The target surface covered here is a patch of strands and loops, where exposed hydrophobic side chains lie among polar groups and accessible backbone. It belongs to a MoaD/ThiS family protein from Chloroflexota, and the binder is a 68-residue, three-helix minibinder.

The target sequence, possibly one domain of the protein, is: MASGVAASGDEVCVMLVKVELLGDLGKSTEGGDKKVDIEVDEGITVGEVLERLGVTREQTWNAAMNGNLAYSTDIVTKDATLIVFPPIAGG

The binder starts as: SNEEAKVRTLWTHAQGYYENLSDKARKKVRKIFDAMRKIMSKPNLTEKDIERARRLFEKFIRIAVELQ

Backbone model:
């Protein structure tokens, strides 16, 4: 049976992530925006999201994902809100 | 619990930021910081305490970073 309906599977589940970049971290983004909504594939890490937004590995940062401290290797959850903040300037 | 440990780490960050602020800047965030301190001083944190502490941290950090 030849069907014109090929189940072309969605090979990617896309989710919207809301990112707020505090302090000078927002200067790294394309438009200089501190609040960015980004569409990403499931399985992406916090670090990967930030790299896509222009926050480089040379920058140090901390992140809270949905109000919990999150690390670069943590998998971003669906509908996540990320608040990214710089480390303490000094002692 | 794991969730309580995560909130304790957030509290450590909040304390560091607060200590780094000028006296003028501290006044702007004192209510938020004191509310979080009150929660974190309890011998046991409920789930509601943990959730409230997270929300207070979010309010705190948004202001504190701009005052740093």
């Amino acid at each position: 049976m030849a069907s014109g309906v090929a189940a072309s599977g969605d090979e990617v589940c896309v989710m919207l992530v809301k990112v707020e970049l505090l302090g000078d971290l927002g200067k790294s983004t394309e438009g200089g925006d501190k609040k960015v909504d980004i569409e990403v594939d499931e399985g992406i890490t916090v670090g990967e999201v930030l790299e896509r937004l222009g926050v480089t590995r040379e920058q140090t940062w901390n992140a809270a994902m949905n109000g919990n401290l999150a690390y670069s290797t943590d998998i971003v959850t669906k509908d996540a809100t990320l608040i990214v903040f710089p480390p303490i300037a000094g002692g | 619990s794991n969730e309580e440990a995560k909130v304790r780490t957030l509290w450590t960050h909040a304390q560091g930021y607060y200590e780094n602020l000028s006296d003028k800047a501290r006044k702007k965030v004192r209510k938020i910081f004191d509310a979080m301190r009150k929660i974190m001083s309890k011998p046991n944190l409920t789930e509601k305490d943990i959730e409230r502490a997270r929300r207070l941290f979010e309010k705190f950090i948004r202001i504190a970073v701009e005052l740093q």

Every structure and effect here is computed, with effects judged by comparing modelled interfaces rather than by measurement. At the start, binder helix 1 lies against the target's Leu69 and its loop from Pro86 to Ile88. Helix 3 covers the target's Leu22, Ile83 and Phe85 and forms salt bridges with its Glu20 and Lys34. All substitutions are in the binder, and each design is compared with the reference, the best design so far.

What does Thr9Arg, in helix 1, do to binding? It is predicted to enhance it, and this design becomes the reference. Threonine packs against the target's Leu69, whereas arginine only grazes that residue. Arginine offers a longer reach and a charged tip, but the contacts seen here do not explain the gain.

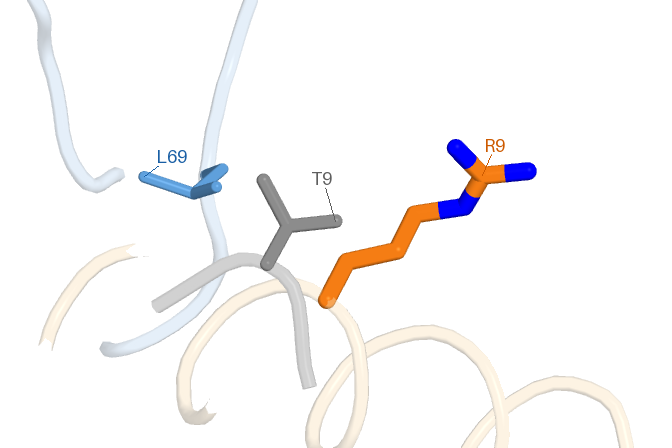
Thr9Arg beside the target's Leu69, with the old side chain gray, the new one orange and target residues blue. These views use one predicted model apiece and draw its polar contacts as dashes; the discussion ignores those that don't recur across predictions.

Does Arg62Glu, in helix 3, give the target a stronger partner? No, the prediction is an equivalent one, so the reference stands. Arginine forms a salt bridge with the target's Glu20 and rests on its Leu22. Glutamate keeps the Leu22 contact but brings a negative charge close to Glu20. That this is tolerated suggests the salt bridge contributes little.

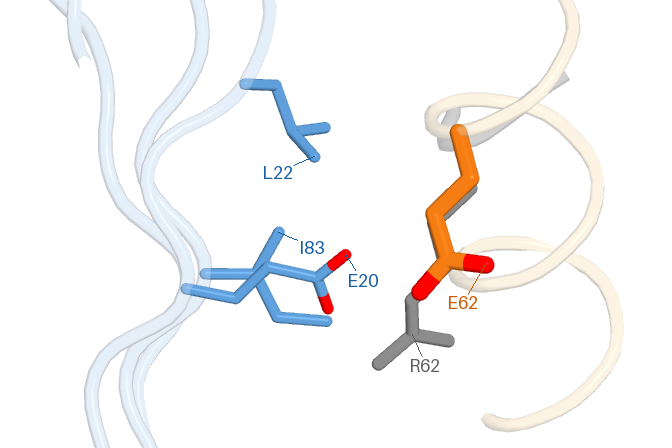
Arg62Glu with the target's Glu20, Leu22 and Ile83.

How does Tyr17His, in helix 1, affect affinity? Predicted affinity increases, and histidine is carried forward. Both rings lie against the target's Ile88, and histidine also touches its Gly91. Elsewhere, binder Leu10 picks up the target's Asn68, binder Phe57 picks up Leu69, and binder Asn20 trades Ile88 for Ala89. Binder Ile61 and Arg62 lose packing against the target's Leu22 and Glu20, respectively. The benefit may come from this wider resettling as much as from the ring itself.

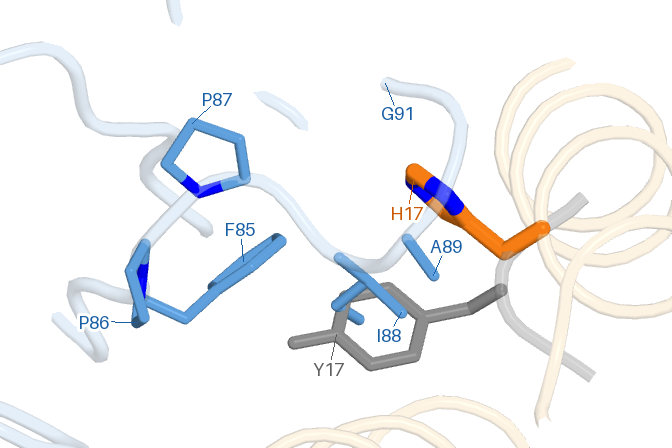
Tyr17His beside the target's stretch from Phe85 to Ala89 and its Gly91.

Is it true that Ala25Gly, in helix 2, would favor binding? No, it is predicted to disfavor binding, and alanine stays. Neither residue has a lasting contact with the target. Alanine supports a helix while glycine makes the backbone more flexible, so the cost plausibly arises within the binder's fold.

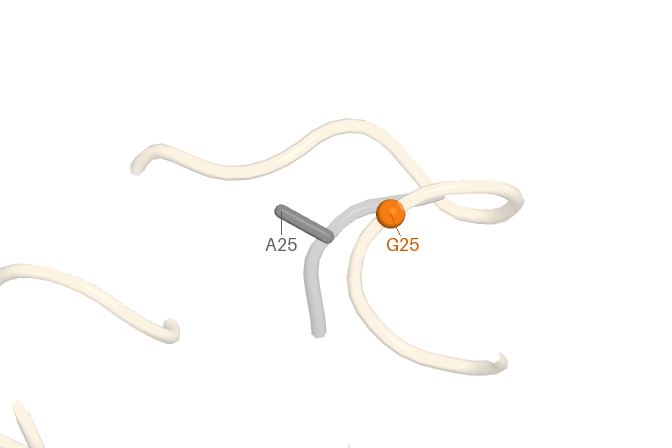
Ala25Gly, with no target residue near enough to draw.

Do His13Met in helix 1 and Arg54Asn in helix 3 together raise affinity, lower it or leave it alone? They raise it in the prediction, and both enter the reference. His13 lies on the target's Leu69, whereas Met13 reaches its Asn62 and Phe85, an aromatic ring well suited to a flexible, nonpolar neighbor. Asn54, like the arginine before it, packs against the target's Gly67 and hydrogen-bonds to its Asn68.

The pose also shifts. Binder Lys6 and Arg9 settle onto the target's Leu69, with Lys6 hydrogen-bonding to its backbone. Binder Lys6 and Leu10 leave the target's Asn68, and binder Asn20 leaves Ala89. Neither substitution is tested alone, so the credit belongs to the pair.

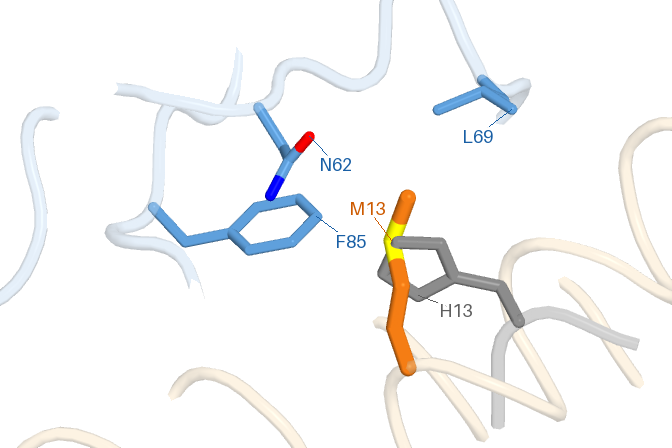
His13Met with the target's Asn62, Leu69 and Phe85.

What is the consequence of Ile63Gly, in helix 3? Predicted binding is reduced, and isoleucine is retained. This position has no steady contact with the target in either design. Glycine may loosen the binder's own packing or unsettle the helix that presents its Ile61, Arg62 and Val65.

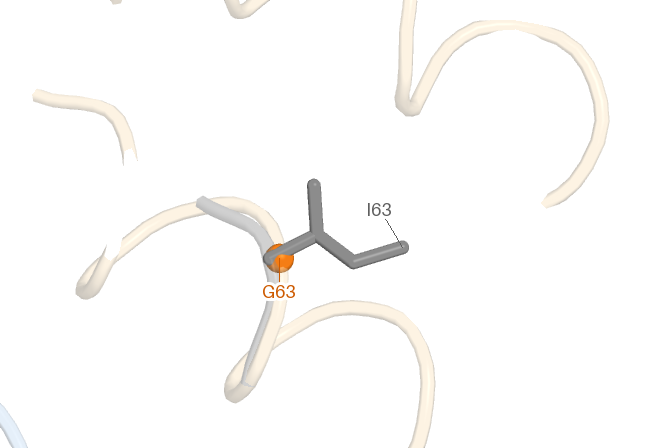
Ile63Gly, with no target residue in drawing range.

Would Asn2Met, at the start of helix 1, make a stronger partner? No, it is modelled as an equivalent one and is not kept. Neither side chain engages the target, so the added nonpolar surface apparently has nothing there to cover.

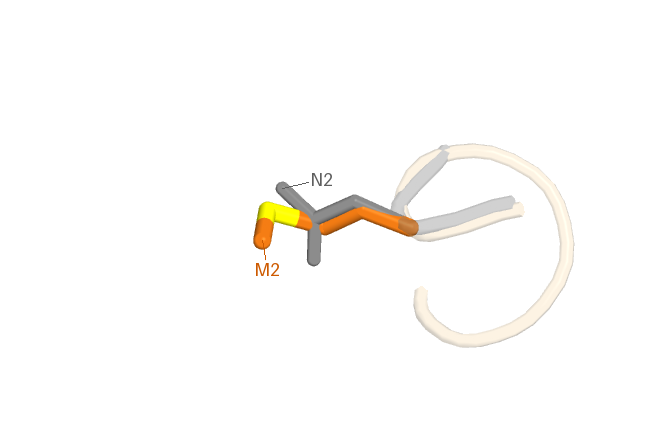
Asn2Met, shown without any nearby target residue.

What effect does Arg62Gln have on affinity? None is discernible in the prediction, and arginine remains. Glutamine replaces the salt bridge to the target's Glu20 with a hydrogen bond and gives up the packing on Glu20 and Leu22. Positive, negative and neutral side chains have now fared alike here, which suggests that charge matters little at this position.

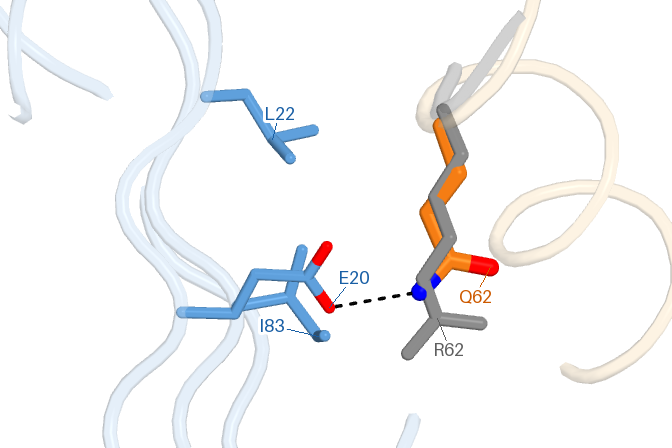
Arg62Gln near the target's Glu20, Leu22 and Ile83.

Would Glu66Arg, late in helix 3, favor binding? No, binding is expected to be unaffected, and the reference is unchanged. By this stage the glutamate only brushes the target's Lys34, and arginine finds no steady partner. Reversing the charge probably has little interaction to disturb.

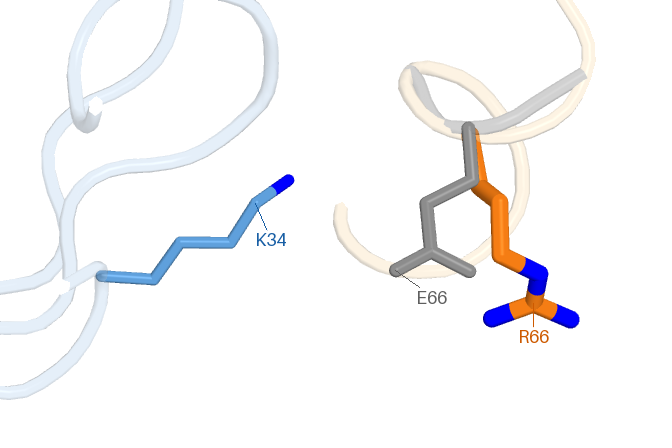
Glu66Arg and the target's Lys34.

Are Met13Gln and Glu66Tyr, made together, enhancing, reducing or neutral for affinity? They are predicted to reduce it greatly, and both are dropped. Gln13 keeps methionine's contact with the target's Phe85, hydrogen-bonds to its Asn62, and reaches both Ile88 and that residue's backbone. Where glutamate only skims the target's Lys34, Tyr66 lies against its Leu22, Gly23 and Lys34 and hydrogen-bonds to the Gly23 backbone. Binder Leu10 and His17 also gain packing on the target's Phe85 and Pro86, respectively.

The added contacts do not explain the loss. Burying a polar amide beside Phe85 could be costly, as could accommodating a bulky tyrosine, but this design cannot separate the two.

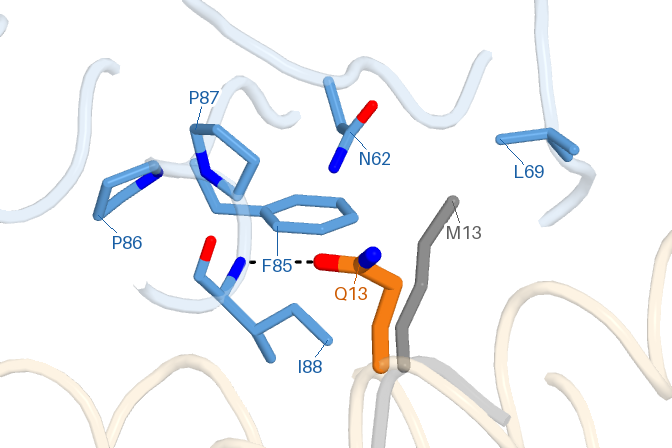
Met13Gln with the target's Asn62, Leu69 and Phe85 to Ile88.

How does binding respond to Ala5Arg, early in helix 1? It is predicted to be unaltered, so alanine stays. Even with its longer reach, arginine makes no more of a steady contact with the target than alanine does.

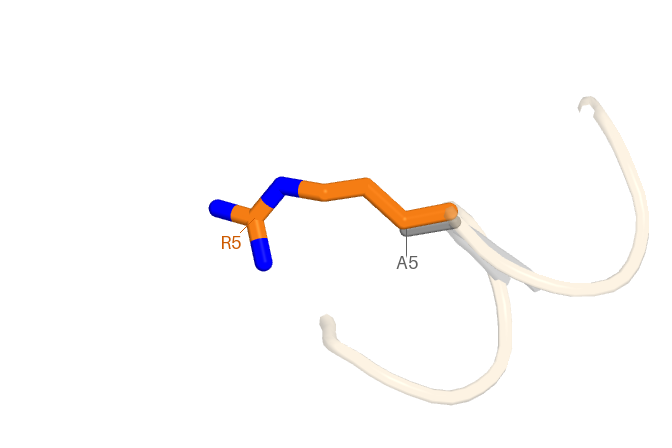
Ala5Arg, with no target residue close enough to show.

Does the target gain a stronger partner from Lys27Arg, in helix 2? No, the computed result is an equivalent one, and lysine is kept. The exchange preserves a positive charge, and neither residue holds a contact with the target.

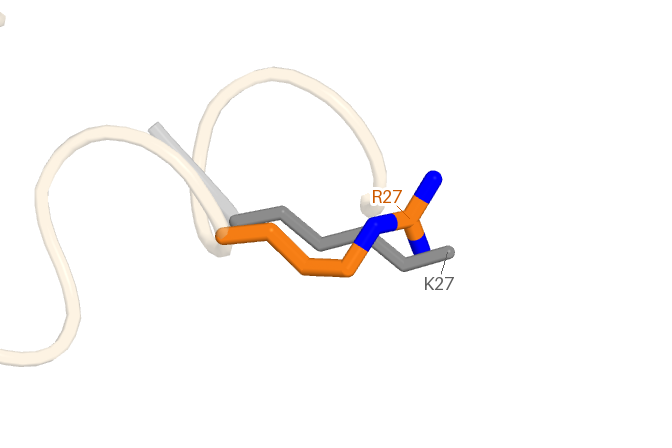
Lys27Arg, with the target out of drawing range.

How do Lys28Leu and Lys31Arg, both in helix 2, affect affinity? Together they have no discernible predicted effect, and neither is adopted. Both positions lack steady target contacts before and after. Leucine and arginine sit comfortably in helices, which may be why they are tolerated on a helix where glycine is costly.

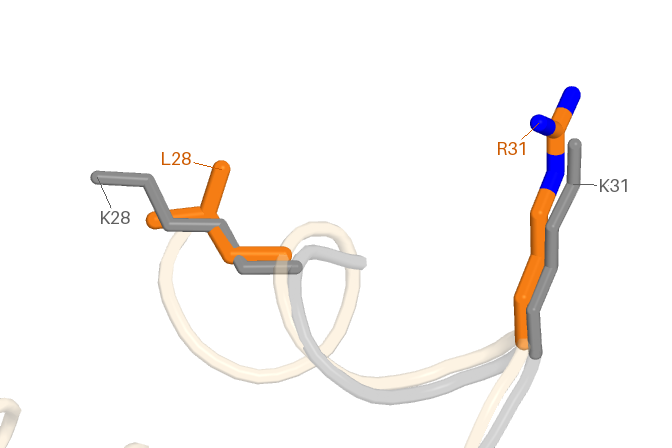
Lys28Leu and Lys31Arg, with no target residue nearby to draw.

Is it true that Leu10Arg, in helix 1, would favor binding? No, it is predicted to disfavor binding strongly, and leucine stays. Leucine packs against the target's Leu69, while the arginine design cannot be placed on the target with confidence, so its contacts are unknown. A likely reason is that a long, charged side chain fits poorly into a snug hydrophobic contact.

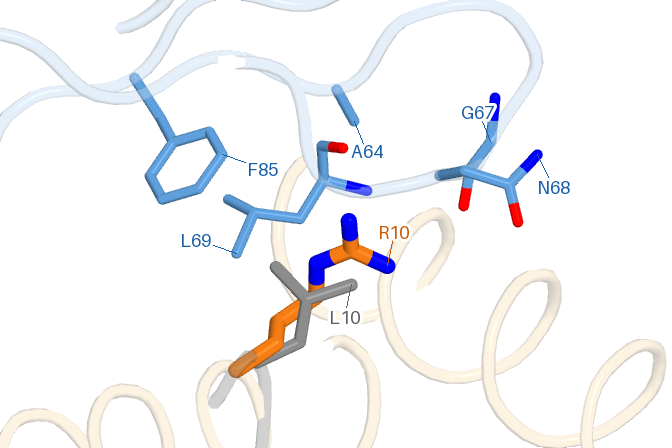
Leu10Arg laid onto the earlier design's pose, among the target's Ala64, Gly67, Asn68, Leu69 and Phe85.

Does Lys59Arg, in helix 3, count as affinity-enhancing, reducing or neutral? It is neutral in the prediction and is left out. Although this helix carries much of the interface, neither residue at this position steadily touches the target, and the charge is conserved.

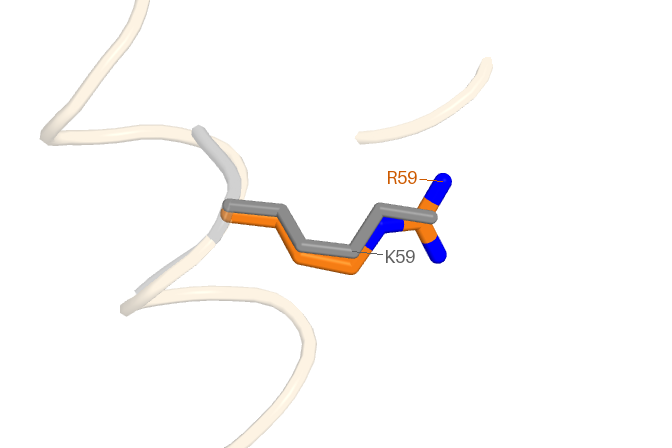
Lys59Arg, with no target residue close enough to appear.

What does His17Trp mean for binding? Predicted binding is unaltered, and histidine remains. In the current reference, histidine hydrogen-bonds to the backbone of the target's Pro86 and rests on its Ile88. Tryptophan loses that bond but spreads across Pro86, Pro87 and Ile88, while binder Arg9 loses a hydrogen bond to the target's Tyr71. The broader packing may offset the lost bonds.

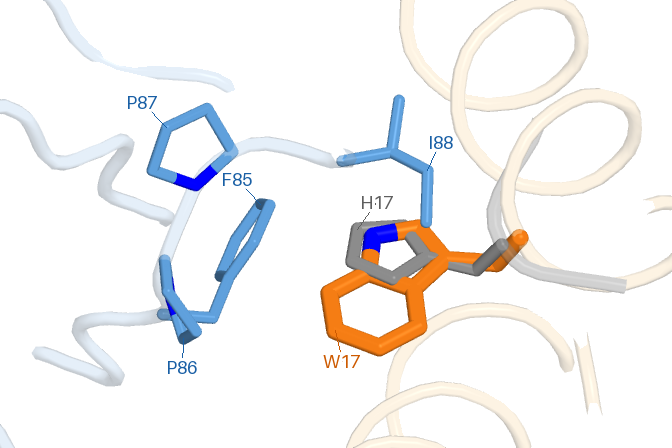
His17Trp against the target's Phe85, Pro86, Pro87 and Ile88.

Would His17Tyr, restoring the original residue, make a stronger partner? No, it is predicted to be an equivalent one, so the reference stands. Tyrosine keeps histidine's hydrogen bond to the target's Pro86 backbone and its contact with Ile88, and adds packing on Pro87. Histidine's earlier advantage therefore seems to depend on context, since the substitutions at binder positions 13 and 54 have shifted the pose in between.

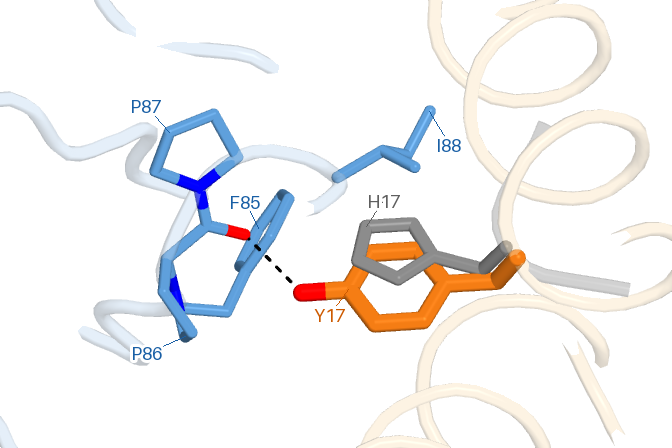
His17Tyr against the target's Phe85, Pro86, Pro87 and Ile88.

The best design overall carries Thr9Arg, His13Met, Tyr17His and Arg54Asn. It is predicted to bind far better than the starting design, and its interface is modelled with confidence.

Its sequence is: SNEEAKVRRLWTMAQGHYENLSDKARKKVRKIFDAMRKIMSKPNLTEKDIERANRLFEKFIRIAVELQ

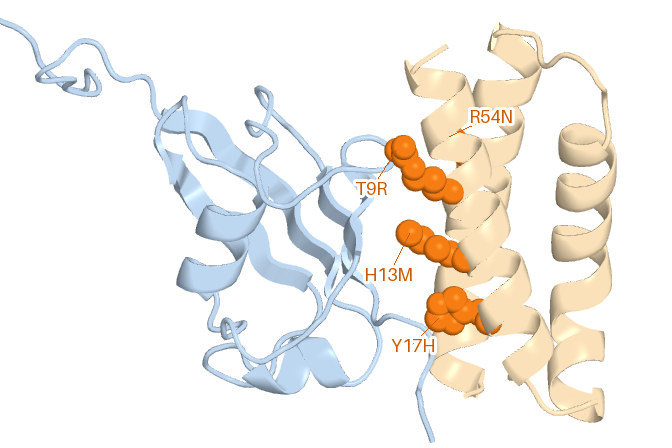
The whole final complex, with the target pale blue, the binder pale orange and side chains that differ from the start as orange spheres.

So what does this target want from a binder? On helix 1, the predictions favor a nonpolar leucine at position 10 against the target's Leu69. Long Lys6 and Arg9 side chains flank it, hydrogen-bonding to the Leu69 backbone and to Tyr71, respectively. They also favor methionine at position 13, against the target's Asn62 and Phe85, together with asparagine at position 54, bonded to its Asn68. At binder position 17, histidine, tyrosine and tryptophan serve about equally in the final setting, each laying a ring on the target's Ile88.

On helix 3, hydrophobic Phe57, Ile61 and Val65 cover the target's Phe85, Leu22 and Pro86, and Glu58 rests on its Ile83, although none of these binder positions is varied. Charge at binder positions 62 and 66 appears to matter little. The predictions argue against arginine at position 10, against combining Gln13 with Tyr66, and against glycine at helical positions 25 and 63, even though those two make no steady contact with the target.